Side-chain swaps in a nanobody against a Vibrio YqcC-like protein

The target is a YqcC-like domain-containing protein from Vibrio: MPTQHQVSALLAQLETQMSALQLWQASSPSQAALSSEQPFAIDTLEPNEWLQWIFIVRINALIEQKQPLPTGFEILPYFEQVGKNQPEMETLLQTISQLDKAFTPC

The starting nanobody, numbered sequentially along its chain: QVQLVESGGGLVQPGGSLRLSCAASGFTISDRKSSWVRQAPGEGFEWVSSIDTGGNTYDGDSAKGRFTTSRDDAKNTLYLQMSNLQPEDTGVYYCATEAPTPTGLPVYSWGQGTQVTVSS

Backbone model:
């Protein structure tokens, strides 16, 4: 398992990359939108909003609290469809791929 | 490693039927809420249906009356039975599962999808 330091570095890298692509938002979506029970909040959030306001926020909180990181998931397949035919997204997708590997057991 | 593999897609005529499968590995399918989601060409994702750990099913508007979600725990597989298919049902169909976490963080596994094309 990779260290929480490695994951934290990858999340900071995501923020930088998302900011460069104008995908990082200053204002949070509504609490109702953040409370979606659909996968990736597909009914209420854009993919970048889920990444910023759900995933990055929650993982950073776990790291700050020194709690175990979750396993048993992967997010790259979802984001590959978002970035399809968008070469400017390639670097962002590479970082997401590294995150998926970081959260994969053994 | 957690993995979801969809299959069963193909080309069908309007009014036709297909059964999609989502084979799960690395976890027990009945331990997680699972969903079918689709994406039509050039559009966003649409929730189709879900099945919870107790076996209760929940259908989106597009699925009601035409699609049935089920689970075979012995085969560790999720199914979507689709009937009376129409051209607007064309798209890539994905299964997704919500990973149980001690912290309640809603994280998911997402398959690679299977193509369904409804065309005469």
């Amino acid at each position: 398992m990779p260290t929480q330091h490695q994951v934290s570095a990858l999340l900071a890298q995501l923020e930088t990359q998302m900011s460069a692509l104008q995908l990082w938002q200053a204002s949070s979506p509504s609490q109702a939108a953040l409370s979606s029970e659909q996968p990736f909040a597909i009914d209420t959030l854009e993919p970048n909003e889920w990444l910023q306001w759900i995933f990055i926020v929650r993982i950073n909180a776990l790291i700050e609290q020194k709690q175990p990181l979750p396993t048993g998931f992967e997010i790259l397949p979802y984001f590959e469809q978002v970035g399809k035919n968008q070469p400017e997204m390639e670097t962002l997708l590479q970082t997401i791929s590294q995150l998926d590997k970081a959260f994969t057991p053994c | 490693q957690v993995q979801l593999v969809e299959s069963g897609g193909g080309l069908v005529q309007p009014g036709g039927s297909l059964r999609l499968s989502c084979a799960a590995s690395g976890f027990t399918i009945s331990d997680r809420k699972s969903s079918w989601v689709r994406q039509a060409p050039g559009e966003g994702f649409e929730w189709v249906s879900s099945i919870d750990t107790g076996g209760n099913t929940y259908d989106g508007d597009s699925a009601k009356g035409r699609f049935t979600t089920s689970r075979d725990d012995a085969k560790n597989t999720l199914y979507l039975q689709m009937s009376n298919l129409q051209p607007e049902d064309t798209g890539v169909y994905y299964c997704a599962t919500e990973a149980p976490t001690p912290t309640g963080l809603p994280v998911y596994s997402w398959g690679q999808g299977t193509q369904v094309t409804v065309s005469s």

All structures and binding effects here are computed predictions, with no experimental measurement behind them.

Q: The nanobody's Arg32, in CDR1, hydrogen-bonds to the backbone of target Gly72. What does Arg32Gln do?

A: Predicted affinity falls, and the model cannot place the mutant reliably. Glutamine may be too short to make that bond.

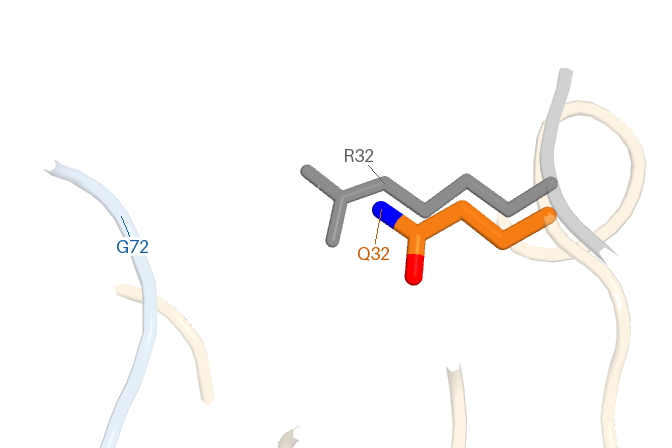
Arg32Gln near target Gly72, with the old side chain gray, the new one orange and target residues blue. The close-ups each come from a single predicted structure, whose polar contacts are dashed; some don't hold up in repeat predictions, and the text doesn't count them.

Q: Ser35, also in CDR1, rests against target Pro39. What about Ser35Arg?

A: By the model, binding becomes less likely, and no dependable pose emerges. A long, charged side chain may not fit here.

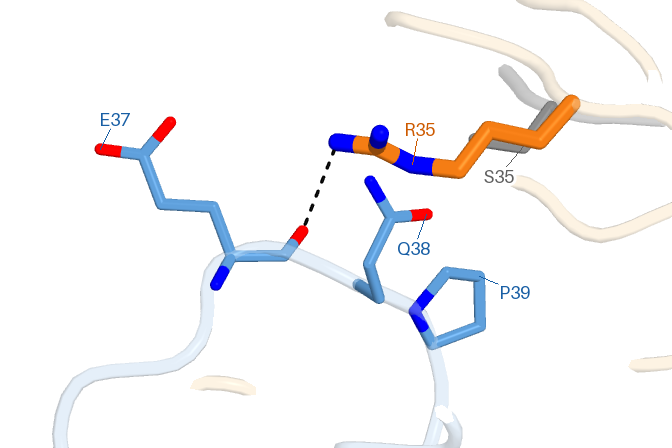
Ser35Arg with target Glu37, Gln38 and Pro39.

Q: Lys33 in CDR1 grazes target Glu37. Tyr108 in CDR3 contacts target Pro39, Phe40 and Trp50 and hydrogen-bonds to the backbones of Gln38 and Glu74. How does Lys33Ser with Tyr108Val fare?

A: Predicted affinity drops, and the pose is uncertain. Losing the tyrosine is a plausible cause, but the swaps are not separated here.

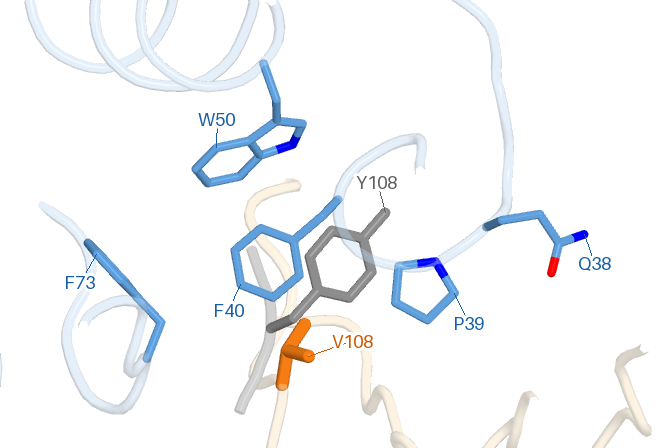
Tyr108Val with target Gln38, Pro39, Phe40, Trp50 and Phe73.

Q: Thr103 in CDR3 lies against target Leu62. What does Thr103Met change?

A: Predicted affinity holds about level, so the threonine stays. Methionine keeps Leu62 and reaches target Gln65, while framework Phe45 gains target Gln81. The added contact apparently buys little.

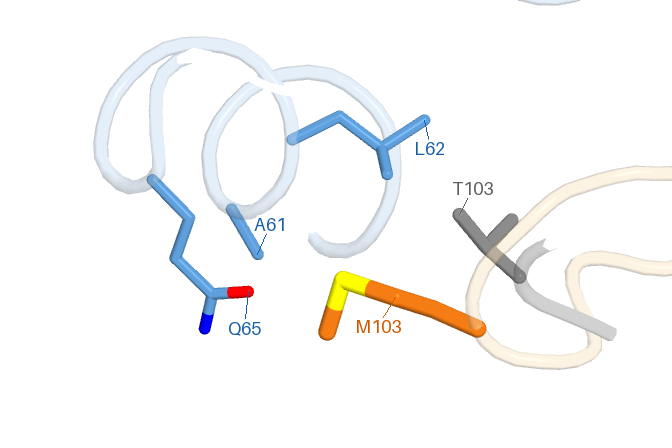
Thr103Met with target Ala61, Leu62 and Gln65.

Q: Val107 in CDR3 touches target Phe55 and Phe73, and Tyr108 covers target Pro39, Phe40 and Trp50. What if Val107Phe comes with Tyr108Ala?

A: The mutant is less likely to bind, by the model, which finds no trustworthy placement. Crowding at 107 or the missing ring at 108 could be responsible.

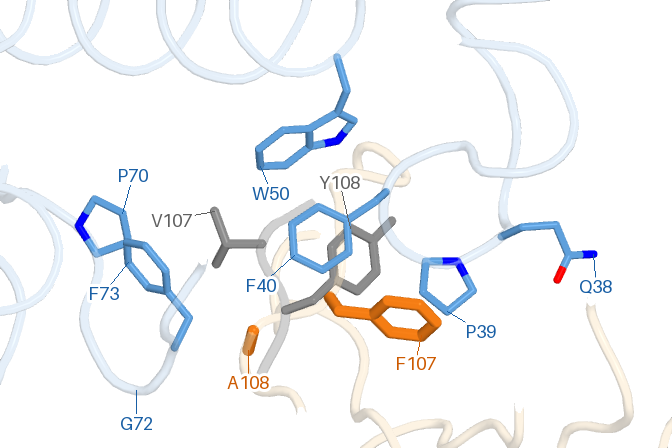
Val107Phe and Tyr108Ala, overlaid on the earlier pose, with target Gln38, Pro39, Phe40, Trp50, Pro70, Gly72 and Phe73.

Q: Back at Ser35, against target Pro39, what does Ser35Gly do?

A: Predicted affinity falls, again without a reliable pose. Since both arginine and glycine do worse, this spot seems to want a small side chain.

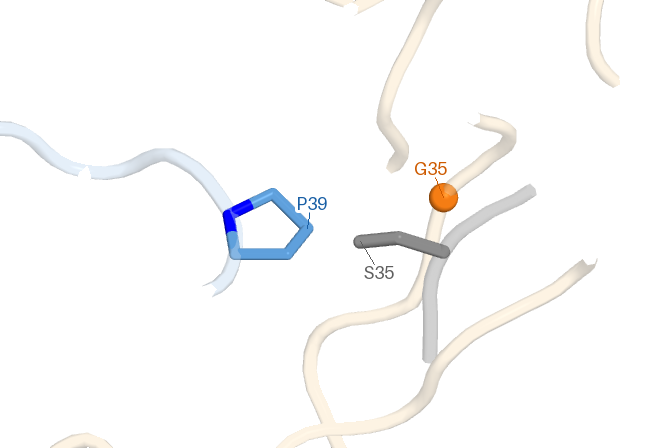
Ser35Gly beside target Pro39.

Q: Ala99 in CDR3 only brushes target Thr71 and Gly72. Does Ala99Ser matter?

A: The model rates binding less likely. Serine makes no steady contact, the nanobody's Val2 and Arg32 lose target Gly72, and Val107 loses target Phe55. Its Trp47 and Ser50 gain contacts with target Ile42 and Gln38, respectively. The hydroxyl may unsettle the loop near Gly72.

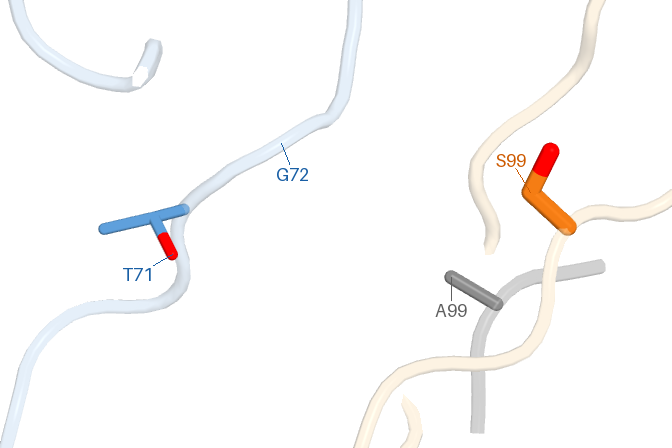
Ala99Ser with target Thr71 and Gly72.

Q: Gly104 in CDR3 skims target Arg58. What comes of Gly104Asp?

A: Predicted affinity is essentially unchanged, and the glycine stays. Asp104 hydrogen-bonds to Arg58 through its own backbone, but the opposite charges form no salt bridge.

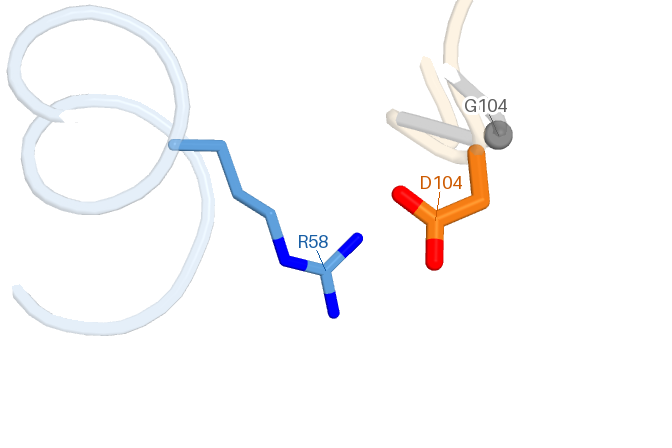
Gly104Asp beside target Arg58.

Q: Val107 sits against target Phe55 and Phe73. How does Val107Leu alone fare?

A: Predicted affinity rises, making this the best design so far. Leucine keeps both rings and adds target Trp50 and Pro70, probably filling this hydrophobic pocket better. The gain comes even though the nanobody's Trp47 loses its hydrogen bond to target Gln38 and Leu105 leaves target Ile59.

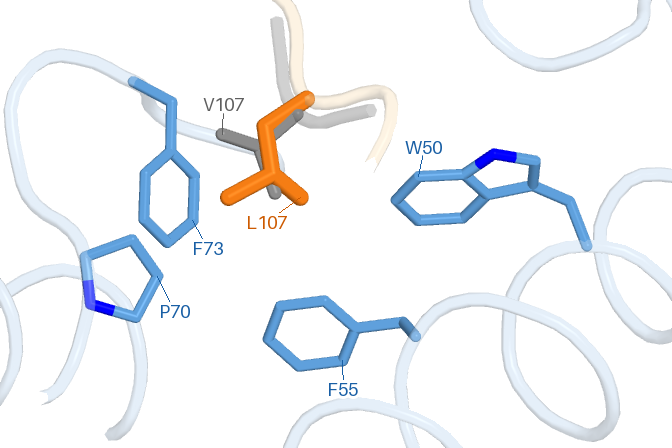
Val107Leu with target Trp50, Phe55, Pro70 and Phe73.

Q: With Leu107 in place, Tyr108 still covers target Pro39 and Phe40, while Ser109 grazes target Gly72, Phe73 and Glu74. What about Tyr108Arg with Ser109Leu?

A: Predicted affinity falls steeply, and the model settles on no clear pose. A charge may suit the tyrosine's nonpolar seat poorly, though the leucine could also contribute.

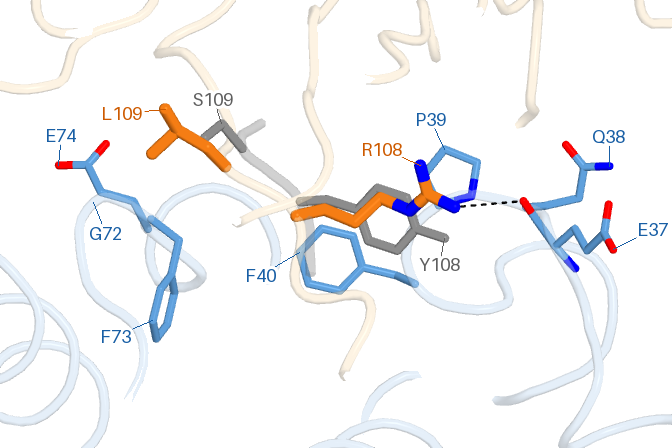
Tyr108Arg and Ser109Leu with target Glu37 to Phe40 and Gly72 to Glu74.

Q: Tyr108 also hydrogen-bonds to the backbones of target Gln38 and Glu74. What does Tyr108Trp do?

A: The mutant is about as likely to bind, by the model, so tyrosine stays. Tryptophan loses both bonds but lies against target Gln38, Pro39 and Phe40. Its broad ring may compensate.

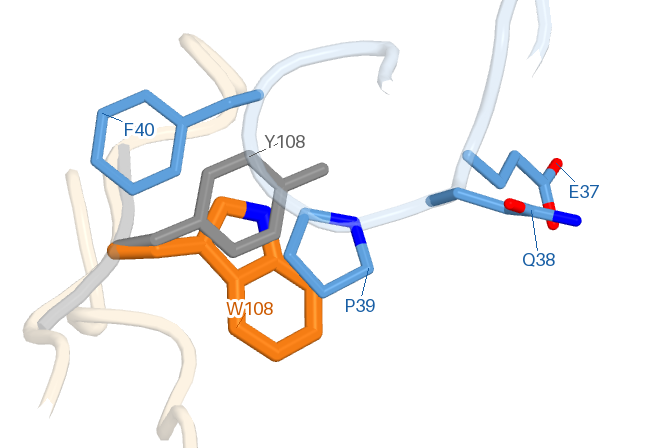
Tyr108Trp with target Glu37, Gln38, Pro39 and Phe40.

Q: And Tyr108Val alone, at that same seat on target Pro39 and Phe40?

A: Predicted affinity declines. Valine keeps those contacts but loses the hydrogen bonds, and Leu107 slips off target Trp50. Tryptophan loses the bonds without penalty, so a large aromatic surface seems to be what counts.

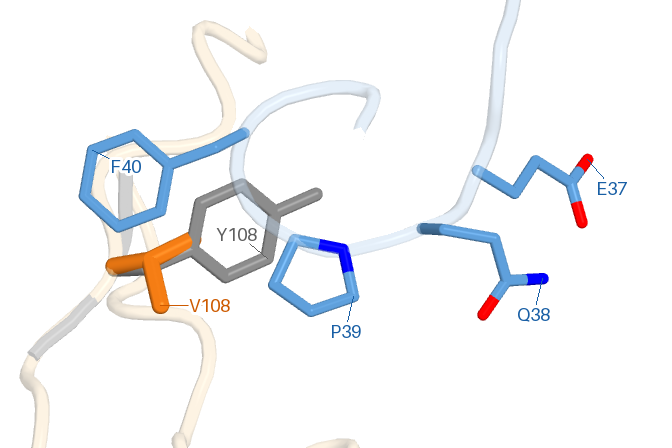
Tyr108Val with target Glu37, Gln38, Pro39 and Phe40.

Q: Pro106 in CDR3 makes only glancing contact with target Trp50 and Arg58. What does Pro106Lys bring?

A: By the model, binding becomes far more likely, and this is now the best design so far. Lysine merely brushes target Ser36 and Trp50, so the contacts do not explain the gain. Removing proline may free the loop, or the positive charge may suit target Glu37.

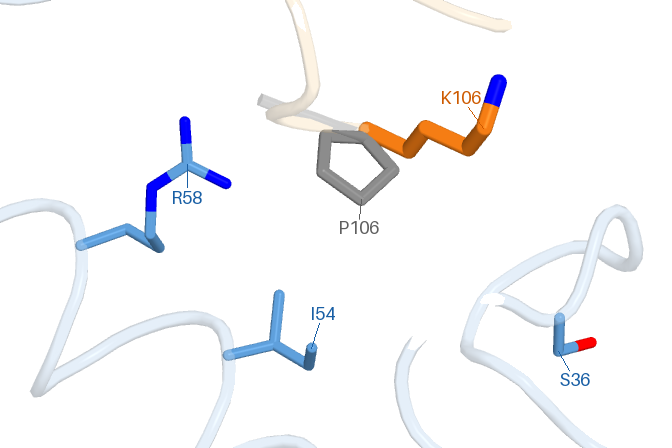
Pro106Lys with target Ser36, Ile54 and Arg58.

Q: In that design, Thr103 hydrogen-bonds through its backbone to target Arg58, and Leu105 leans on the same arginine. What about Thr103Ser with Leu105Ile?

A: Predicted affinity rises, and both swaps join the best design so far. Ser103 trades the bond for contact with target Leu62, and Ile105 touches both Arg58 and Leu62. The nanobody's Thr101 gains target Pro70, while Ala99 loses target Phe73. The loop may sit better against the helix, but neither swap can be credited alone.

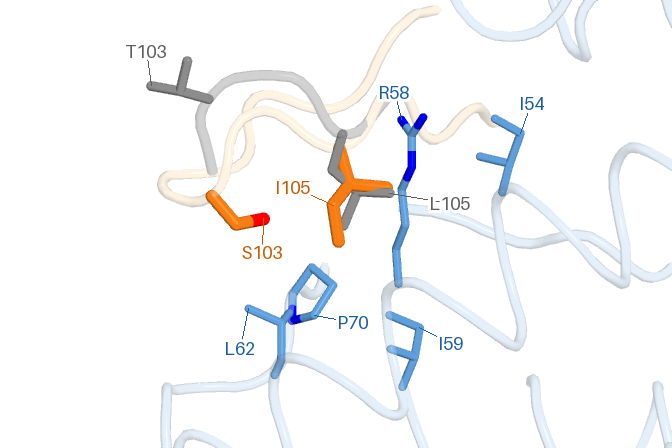
Thr103Ser and Leu105Ile with target Ile54, Arg58, Ile59, Leu62 and Pro70.

Q: Leu107 nestles among target Trp50, Phe55, Pro70 and Phe73. How does Leu107Met compare?

A: The model finds it less likely to bind. Methionine keeps all those neighbors and adds target Ile59, so lost contact is not the explanation. Its flexible, unbranched chain may fit less snugly.

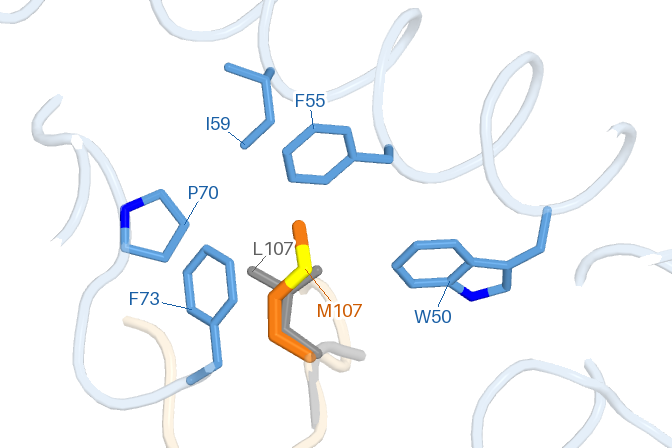
Leu107Met with target Trp50, Phe55, Ile59, Pro70 and Phe73.

Q: Ala99 brushes target Thr71, Gly72 and Phe73, and Leu107 occupies its pocket. What follows from Ala99Ser with Leu107Asn?

A: Predicted affinity plunges, and the pose shifts. Ser99 has no steady contact, and Asn107 keeps only target Phe73 while bonding to the Gly72 backbone. The nanobody's Val2 and Arg32 lose Gly72 and Ala96 loses target Pro39, although Lys33 and Trp47 find new contacts. A polar group probably suits the pocket badly, but Ala99Ser has already lowered predicted affinity on its own.

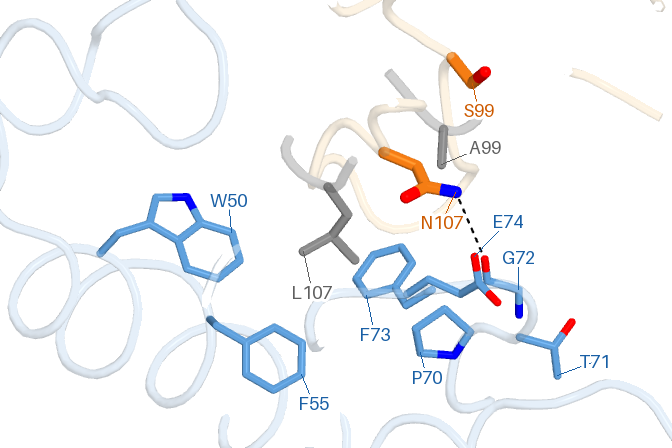
Ala99Ser and Leu107Asn with target Trp50, Phe55 and Pro70 to Glu74.

Q: Arg32 bonds to the backbone of target Gly72, and Leu107 contacts target Trp50, Phe55, Pro70 and Phe73. What does Arg32His with Leu107Ile do?

A: Binding is much less likely, by the model. His32 has no lasting contact, Ile107 retains only Phe55 and Phe73, and Tyr108 loses its hydrogen bonds. New contacts from the nanobody's Lys33, Trp47 and Ala99 do not make up for this. Either swap could be responsible.

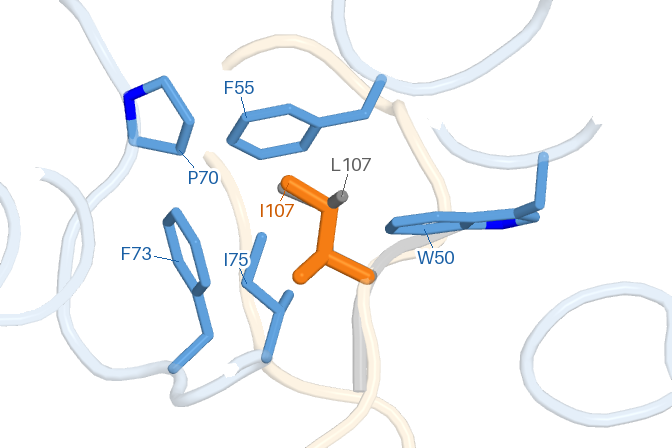
Leu107Ile with target Trp50, Phe55, Pro70, Phe73 and Ile75.

Q: With Leu107 in that pocket and Tyr108 over target Pro39 and Phe40, what happens with Leu107Val and Tyr108Asn?

A: Predicted affinity falls sharply. Val107 holds only target Trp50 and Phe73. Asn108 still touches Pro39 and Phe40 and bonds to the Phe40 backbone, while the nanobody's Lys33 and Ser109 bond to the backbones of target Glu37 and Glu74, respectively. The new bonds apparently cannot replace the lost bulk.

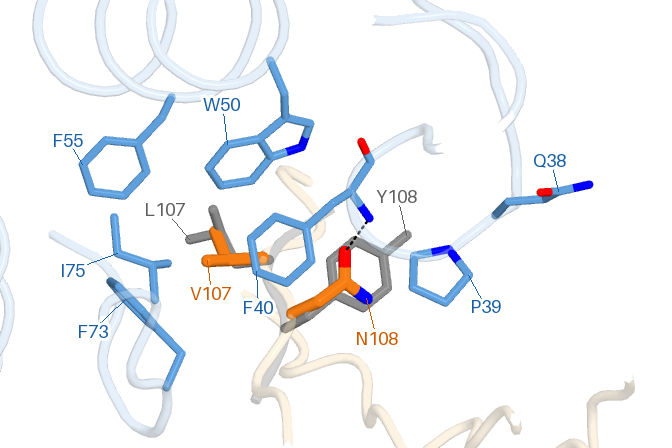
Leu107Val and Tyr108Asn with target Gln38, Pro39, Phe40, Trp50, Phe55, Phe73 and Ile75.

The best design overall carries Thr103Ser, Leu105Ile, Pro106Lys and Val107Leu: QVQLVESGGGLVQPGGSLRLSCAASGFTISDRKSSWVRQAPGEGFEWVSSIDTGGNTYDGDSAKGRFTTSRDDAKNTLYLQMSNLQPEDTGVYYCATEAPTPSGIKLYSWGQGTQVTVSS

Its predicted affinity is far above that of the starting nanobody. The model is confident of its interface, in which Lys106 forms a salt bridge with target Glu37.

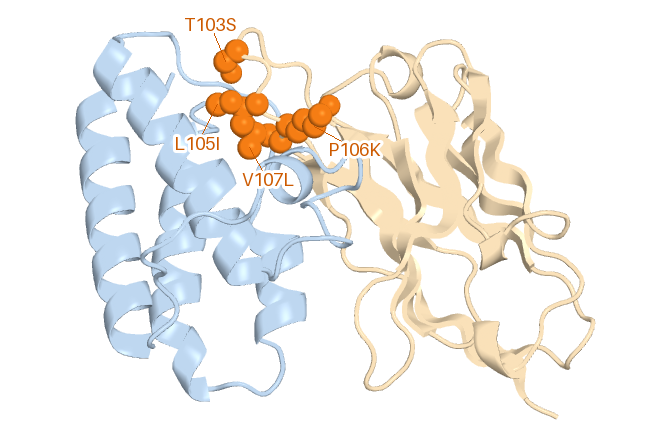
The final complex, with the target pale blue, the nanobody pale orange and the changed side chains as orange spheres.

So what does this target want? The predictions favor a CDR3 with leucine at 107, in the pocket of target Trp50, Phe55, Pro70 and Phe73, and a large aromatic at 108, over target Pro39 and Phe40. They favor lysine over proline at 106, and Ser103 paired with Ile105 beside target Arg58 and Leu62. They also favor keeping Arg32 and Ala99 near target Gly72 and Ser35 against target Pro39. The framework's Val37, Phe45 and Trp110, never varied, supply hydrophobic contact across target Phe40, Ile42, Pro77 and Tyr78.

The predictions weigh against valine or methionine at 107, a small side chain at 108, arginine or glycine at 35, glutamine at 32 and serine at 99. Asparagine at 107 or 108 and arginine at 108 also look unfavorable, though they appear only alongside other swaps. Extra contacts alone do not reliably raise predicted affinity.